Substitutions at the interface between a nanobody and a Flavobacteriaceae ester cyclase

The surface that this nanobody covers on its target, an ester cyclase from Flavobacteriaceae, is made of strands and their adjoining loops, bordered by helical residues. It mixes nonpolar side chains with charged and polar groups. All structures and outcomes described here are computed predictions, plausible but not verified by measurement.

Target sequence: MKQLQNKEIIKEMYDVILNRKEKDKANKYIDNEYLPKFNDVNKTLFESFPDILFEIEKIYSDNDNIVTFYNWAGTHTSDYRNIAATGKNIKVKGVSVYVLEDGKVINSKAMPDKLMFFQQLGLIPEDLLEKMMKSQ

Starting nanobody: QVQLQESGGGLVQAGGSLRLSCAASGSISSYYYLGWYRQAPGKEREFVAAILSNGETIYADSVKGRFTISRDNAKNTVYLQMNSLKPEDTAVYYCAVRGYRPSEPDYWGQGTQVTVSS

In silico complex, binder last:
């Protein structure tokens, strides 16, 4: 029962916070002490891809841990760190782990596919690993 | 399924203005993303401007300060006001919409030609 509720909390957080960007509702899903860190980690991504949307492909529960396999898509319309806006539409896969306590996220870690990300921005050749493996 | 039809393109001298319209066959209020793209001959289609369902607007650096995107939900129409036009703005302009899924735009218009002469 608690694990099923935690899955629904994370699904709702993706919709309300990540996709609809209703930031004033964040404390319903995210612990107030953790919220500044959560916002800091996502800030650059949301600024660079203001039209970003996330979709959960798979979601798993292990006690108070929720694991999402997701994709997101967006348009690179503002600088991302040192990378000038490319105007490219990209779609990137990733995995995130959330730790919940009393129905709120108290910690999280995102592991996006960075190779896919930079390849789709045109910054890394898509066949780089294939070429490297063949050289052996 | 929505159909999109651009209008308002044409020939204009540099420094002039044009207003593009994109009429939709259905409600645009149900879409997350309403956007304009352009494609010059021999070049890739490039992003120009977008307006999100929450009213936030996004512009390519090359058009900031010169172009303004807006919408009229009652008329199911998206507009692109293009001021201070330059020859490099010459392209076919496309309207596009995207729903609440992480994807490329779902539907595209057929395009309207904008030609800016010096």
């Amino acid at each position: 029962m608690k694990q099923l509720q935690n899955k629904e909390i994370i699904k709702e957080m993706y919709d309300v916070i990540l996709n609809r960007k209703e930031k004033d509702k964040a404390n319903k899903y995210i612990d107030n002490e953790y919220l500044p860190k959560f916002n800091d980690v996502n800030k650059t991504l949301f600024e660079s891809f203001p039209d970003i949307l996330f979709e959960i492909e798979k979601i798993y529960s292990d006690n108070d841990n929720i694991v999402t396999f997701y994709n997101w898509a967006g348009t690179h319309t503002s600088d991302y760190r040192n990378i000038a806006a490319t105007g490219k539409n990209i779609k990137v896969k990733g995995v995130s782990v959330y730790v919940l306590e009393d129905g709120k996220v108290i910690n999280s870690k995102a592991m996006p596919d960075k190779l896919m990300f930079f390849q789709q921005l045109g910054l890394i050749p898509e066949d780089l690993l294939e070429k490297m493996m063949k050289s052996q | 399924q929505v159909q999109l039809q651009e209008s308002g393109g044409g020939l204009v001298q540099a420094g002039g203005s044009l207003r593009l319209s994109c009429a939709a066959s259905g409600s645009i209020s149900s879409y997350y993303y309403l956007g304009w793209y352009r494609q010059a001959p021999g070049k890739e289609r490039e992003f120009v401007a977008a307006i999100l369902s929450n009213g936030e607007t996004i512009y390519a650096d090359s058009v900031k300060g010169r172009f303004t995107i807006s919408r009229d939900n009652a008329k199911n129409t998206v507009y692109l006001q293009m001021n201070s036009l330059k020859p490099e703005d010459t392209a076919v302009y496309y309207c596009a919409v995207r729903g609440y899924r992480p994807s490329e735009p779902d539907y595209w218009g057929q395009g309207t030609q904008v030609t800016v002469s010096s």

Residues are numbered sequentially along each chain, not by an antibody scheme. In the starting design, binder Y32 and Y33 (CDR1), L52 (CDR2) and R98 (CDR3) gather around the target's loop residue D51. Binder I58 (CDR2) rests on target P50 and T77, framework F47 meets target T75 and T77, and P102 (CDR3) lies across the strands. Every substitution below is in the binder.

1. The opening round makes P102N, replacing a proline that lies against target L53, F54, E55, W72 and A73. Swapping in asparagine is predicted to leave a far weaker binder, and the starting design stays. No reliable binding pose emerges, possibly because a polar amide suits the nonpolar surface around L53 and A73 poorly.

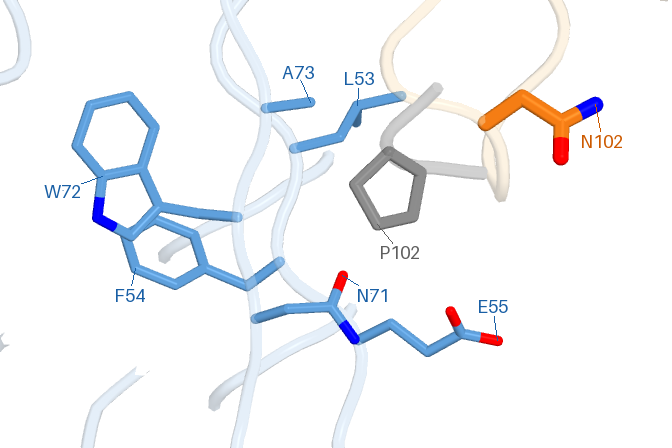
P102N overlaid on the earlier pose near target L53, E55 and A73, with the old side chain gray, the new one orange and target residues blue. These views use one predicted model apiece and draw its polar contacts as dashes; a bond that most other predictions lack is treated as absent in the text.

2. Y32F, Y100W and P102G come together. Y32 contacts target D51 and L53, Y100 in CDR3 grazes L53, and P102 covers the strands. Predicted affinity comes out far behind the starting design, and the set is dropped. The variant cannot be placed with confidence. Glycine may cost packing and loosen the loop, but its share is not isolated.

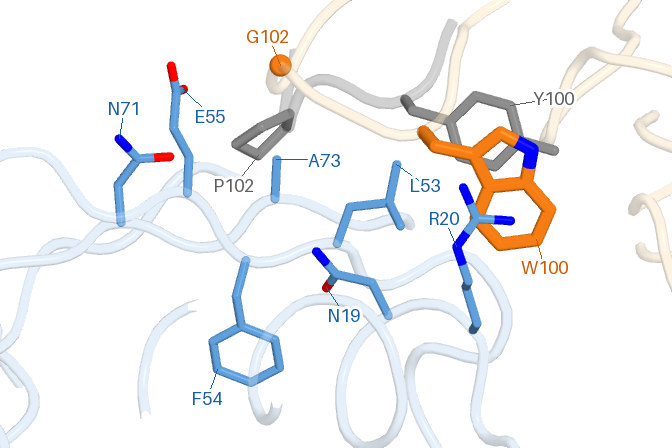
P102G and Y100W with target R20, L53, E55 and A73.

3. Y100W is made alone, where tyrosine only grazes target L53. The computed effect on target engagement is an improvement, and this variant becomes the best design so far. Tryptophan lies against target R20 and L53, its larger ring probably spanning the leucine and the arginine's aliphatic stem. The loss in round 2 therefore likely involves the other substitutions.

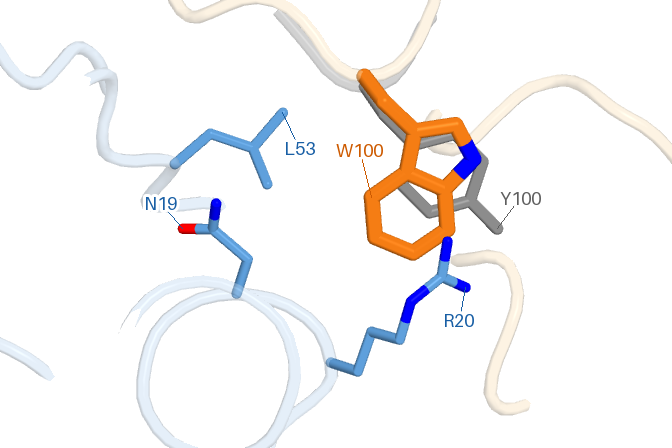
Y100W with target N19, R20 and L53.

4. Y32I, Y33K and L52V replace residues that all touch target D51. In the current design, Y32 also contacts target L53 and hydrogen-bonds to K21 and the I52 backbone. With these in place, the target is predicted to be engaged far worse, so none is kept. No dependable pose remains, perhaps because the close fit around D51 is dismantled.

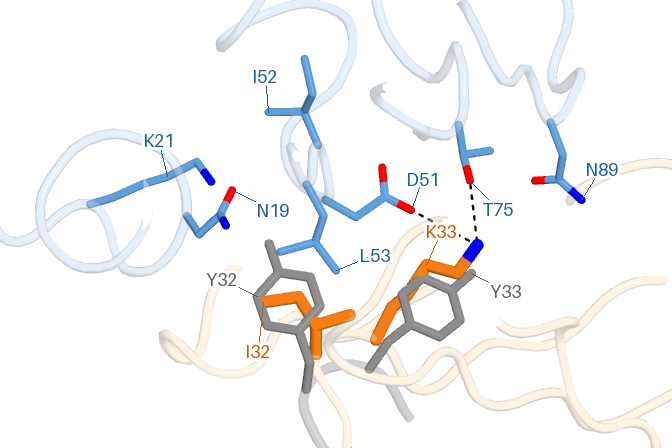
Y32I and Y33K with target K21, D51, I52 and L53.

5. I58V shortens a side chain now resting on target P50, D51 and T77. The modelled association seems to deteriorate, and isoleucine stays. Valine still reaches P50 and T77 but loses D51, suggesting that the missing carbon helps fill the space against this loop.

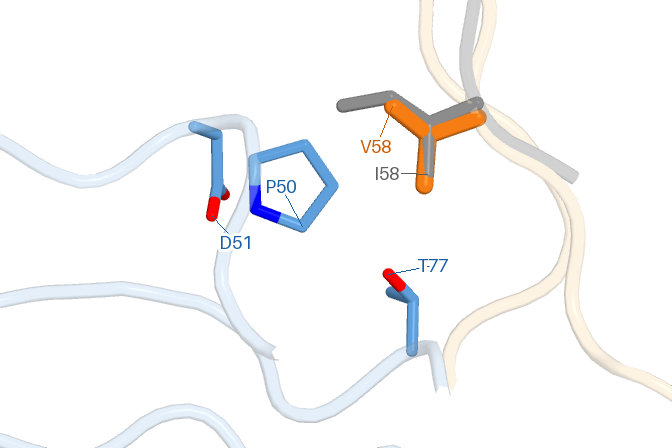
I58V with target P50, D51 and T77.

6. L52G, I58P and P102F are combined. L52 touches target D51, I58 touches P50, D51 and T77, and P102 now adds a backbone hydrogen bond with target K91 to its strand contacts. The set is expected to make a far looser binder and is discarded. With no credible pose, the cause is uncertain: glycine and proline may distort CDR2, or phenylalanine may crowd the strands.

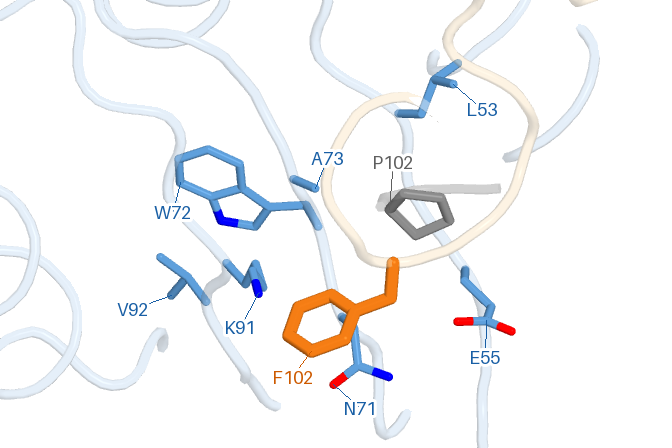
P102F with target L53, E55, W72, A73 and K91.

7. Y33R, P102N and E104V alter, respectively, a contact with target D51, the packing on the strands and a faint CDR3 contact with target N89. Swapping them in leaves a far weaker predicted binder, and they are set aside. No trustworthy pose results. P102N, damaging alone in round 1, could be explanation enough.

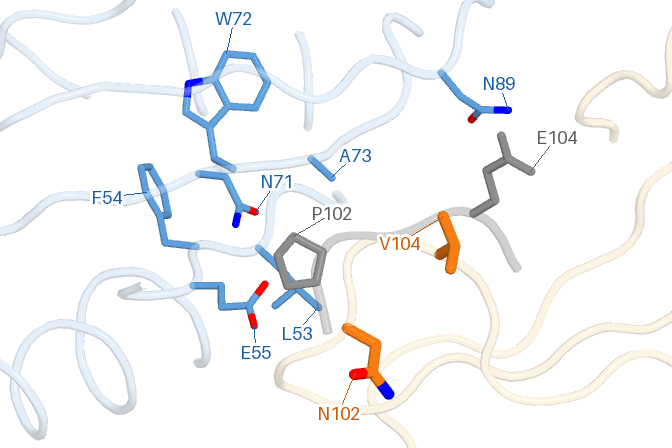
P102N and E104V with target L53, E55, A73 and N89.

8. Y32L, N54R and G99Y come next. Y32 engages target K21, D51, I52 and L53, N54 in CDR2 has no lasting contact, and G99 in CDR3 skims target L53. Computed affinity falls far behind the best design so far, which stands. The pose is unresolved. Leucine cannot make tyrosine's side-chain hydrogen bonds, and a ring replacing glycine may disturb CDR3.

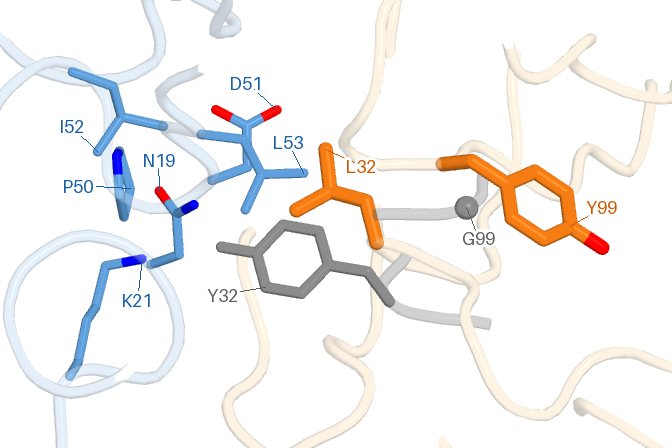
Y32L and G99Y overlaid on the earlier pose, with target K21, D51, I52 and L53.

9. R98E reverses the charge of a residue that forms a salt bridge with target D51 and hydrogen-bonds to its backbone. Predicted engagement is greatly reduced, and the substitution is rejected. The binder finds no convincing placement, plausibly because the new carboxylate and D51 repel each other.

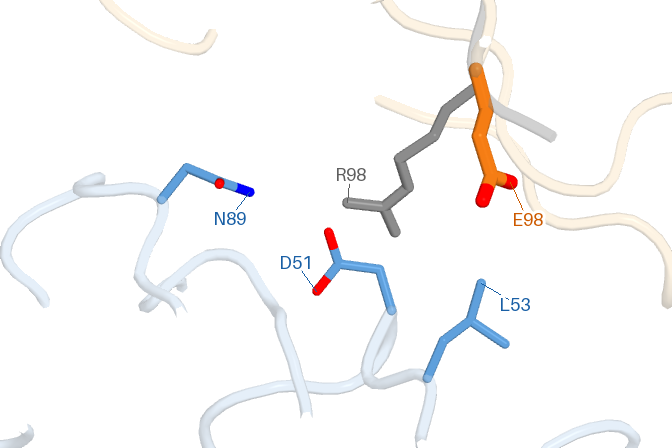
R98E overlaid on the earlier pose, with target D51, L53 and N89.

10. Y32W, L52R and E56V are made together. Y32 and L52 flank target D51, while E56 in CDR2 brushes target P50. With these in place, the target is expected to be engaged far worse, and none carries forward. No reliable contacts can be read, though tryptophan and arginine may overfill the space around D51.

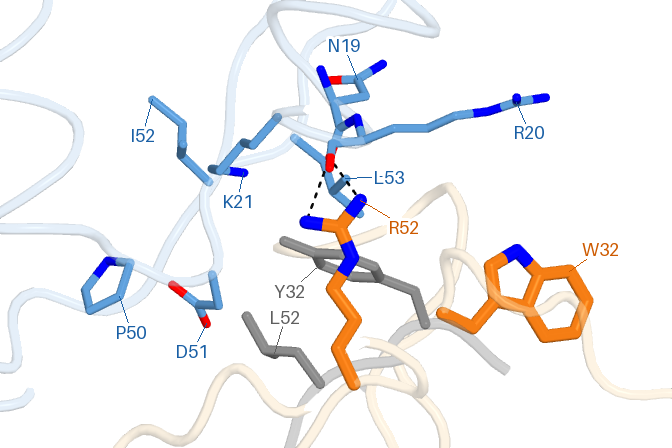
Y32W and L52R with target K21, P50, D51 and L53.

11. L52P, I58L and R98G each change a neighbour of target D51, with I58 also touching target P50 and T77. The computed association seems to deteriorate sharply, so the set is dropped. The variant has no well-defined pose. Proline and glycine could both reshape the binder's backbone and strip contacts from D51.

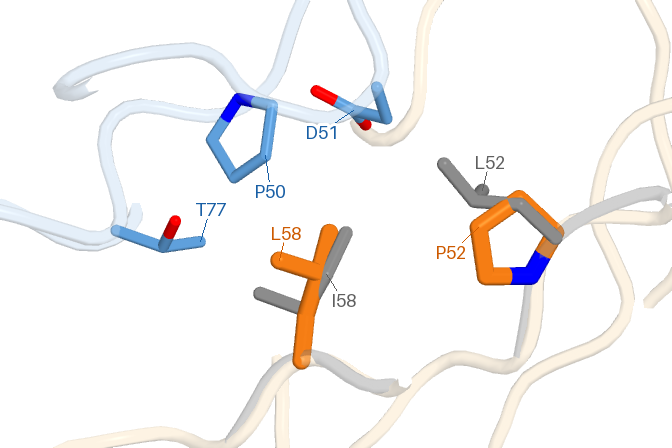
I58L and L52P overlaid on the earlier pose, with target P50, D51 and T77.

12. Y32R replaces the ring that lies on target D51 and L53 and hydrogen-bonds to K21 and the I52 backbone. The prediction is a looser binder, and tyrosine stays. Arginine keeps the L53 contact and bonds to the backbones of target N19, D51 and I52, but it brings positive charge close to K21. That repulsion may outweigh the added bonds.

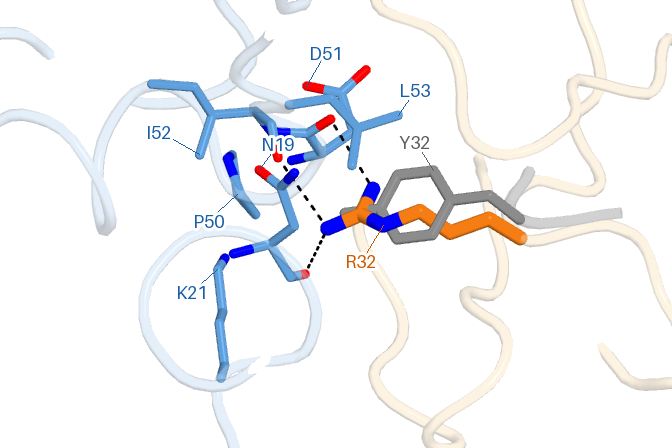
Y32R with target N19, K21, D51, I52 and L53.

13. E56S trims the glutamate that brushes target P50. Swapping in serine is predicted to leave an about equally good binder, and it is not adopted. Serine makes no persistent contact, while binder Y32 trades its hydrogen bond with target K21 for one with the D51 backbone. The glutamate apparently contributes little.

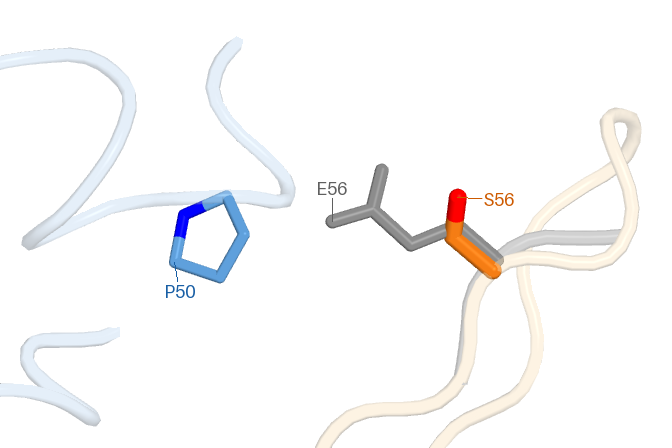
E56S with target P50.

14. Y32H, E56R and P102I change the ring beside target D51 and L53, the light touch on P50 and the proline on the strands. Predicted affinity comes out ahead, and all three enter the best design so far. H32 lies against D51 and L53 and bonds to the D51 backbone, while R56 and binder L52 settle on P50. I102 retains proline's packing, extends it to target N71 and K91, and makes its backbone hydrogen bond with E55 instead of K91. Binder S103 also gains hydrogen bonds to E55, although R98 loses its bond to the D51 backbone. Broader coverage of the strands may drive the gain, but no substitution is tested alone.

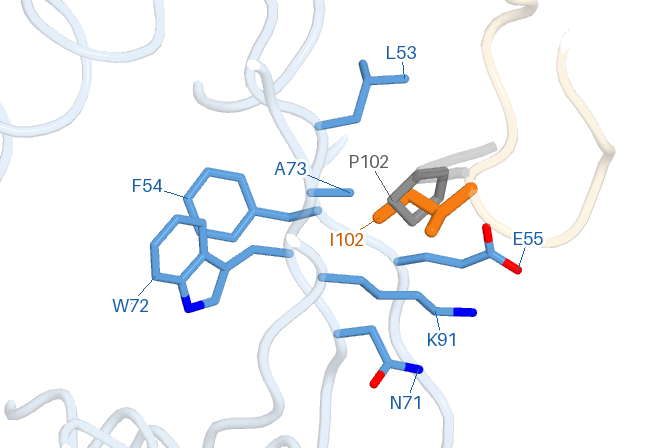
P102I with target L53, E55, N71, W72, A73 and K91.

15. W100D replaces the ring lying across target R20 and L53. Modelled engagement is greatly reduced, and tryptophan is retained. Aspartate scarcely reaches L53, and the binder shifts. Binder H32 leaves target D51 for N19, framework Y37 bonds to D51, and F47 replaces L52 against target P50. Losing the broad nonpolar contact probably unseats the binder, and nearby R20 offers aspartate no compensating salt bridge.

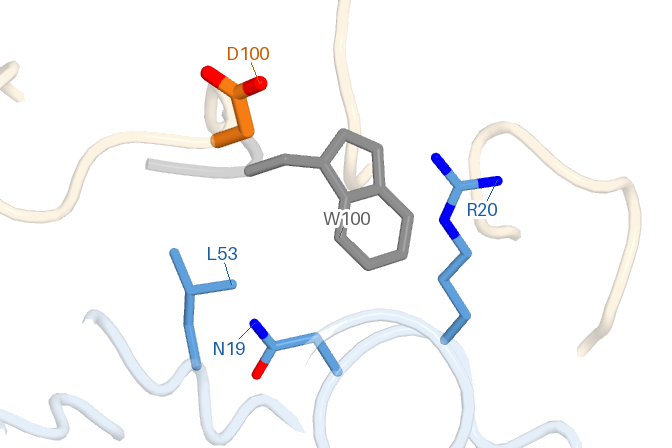
W100D with target N19, R20 and L53.

16. H32Y, L52H and W100Q are combined. H32 contacts target D51 and L53, L52 contacts P50 and D51, and W100 contacts R20 and L53. With these in place, the target is predicted to be engaged far worse, and all are discarded. In a displaced pose, Y32 bonds to target D15 and lies on N19, R20 and L53, H52 meets N19 and R20, and Q100 has no stable partner. Binder Y33 and I58 find new contacts, but R56 leaves target P50, I58 leaves T77, and R101 loses a salt bridge with E55. As in round 15, removing tryptophan is a plausible cause.

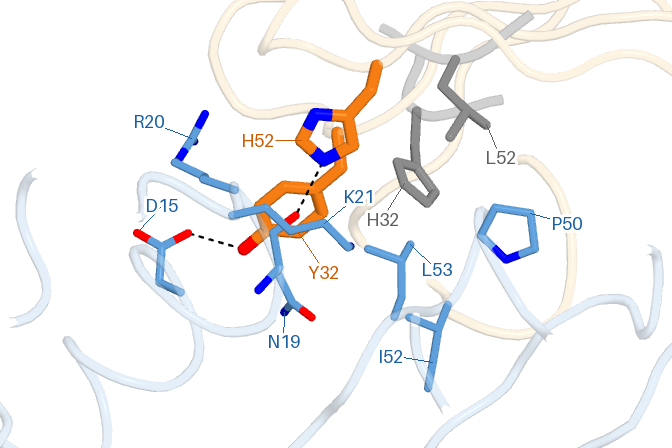
H32Y and L52H with target D15, N19, R20 and L53.

17. L34M, R98K and R101K are made together. L34 in CDR1 has no regular target contact, while R98 and R101 in CDR3 form salt bridges with target D51 and E55, respectively. The predicted association seems to improve, and all three are kept. M34 remains off the interface, K98 just reaches target N89, and K101 grazes L53 and E55. Both salt bridges vanish, while binder Y37 gains packing against N89 and I58 against D51. These contacts do not clearly explain the gain.

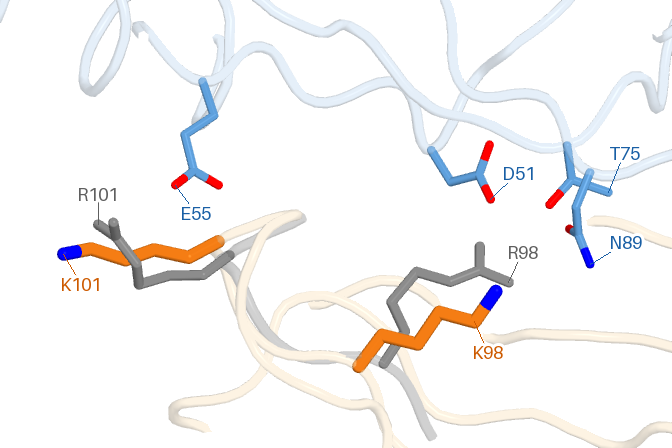
R98K and R101K with target D51, E55, T75 and N89.

The best design overall is that of round 17, predicted to bind far better than the start. It carries Y32H, L34M, E56R, R98K, Y100W, R101K and P102I.

Final nanobody: QVQLQESGGGLVQAGGSLRLSCAASGSISSYHYMGWYRQAPGKEREFVAAILSNGRTIYADSVKGRFTISRDNAKNTVYLQMNSLKPEDTAVYYCAVKGWKISEPDYWGQGTQVTVSS

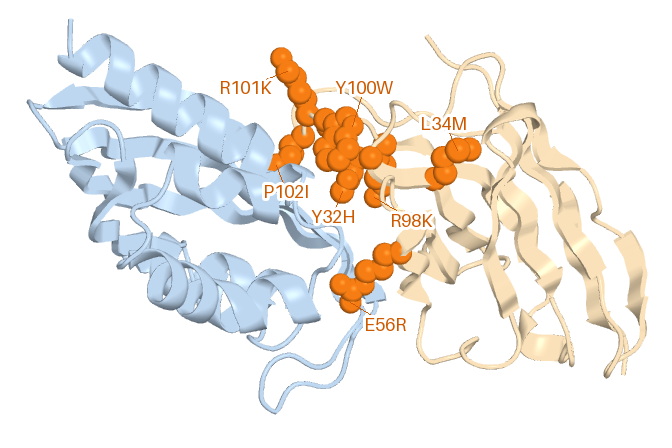
The final complex, with the target pale blue, the binder pale orange and side chains that differ from the start as orange spheres.

Against this target, the predictions favor close packing around L53 and the loop bearing P50 and D51. The clearest preferences are tryptophan at binder position 100, spanning target R20 and L53, and isoleucine over valine at 58. Position 102 appears to suit a medium-sized nonpolar side chain, with its backbone and S103 bonding to target E55. Around target D51, the favored arrangement is a hydrogen-bonding ring at binder position 32 alongside Y33 and L52, although this evidence comes mostly from combined substitutions. Framework Y37 and F47 extend the interface to target N89, T75 and T77.

The predictions also favor keeping position 98 positive, though its salt bridge appears dispensable. They weigh against acidic residues at 98 or 100, asparagine at 102, and arginine at 32, where it approaches target K21.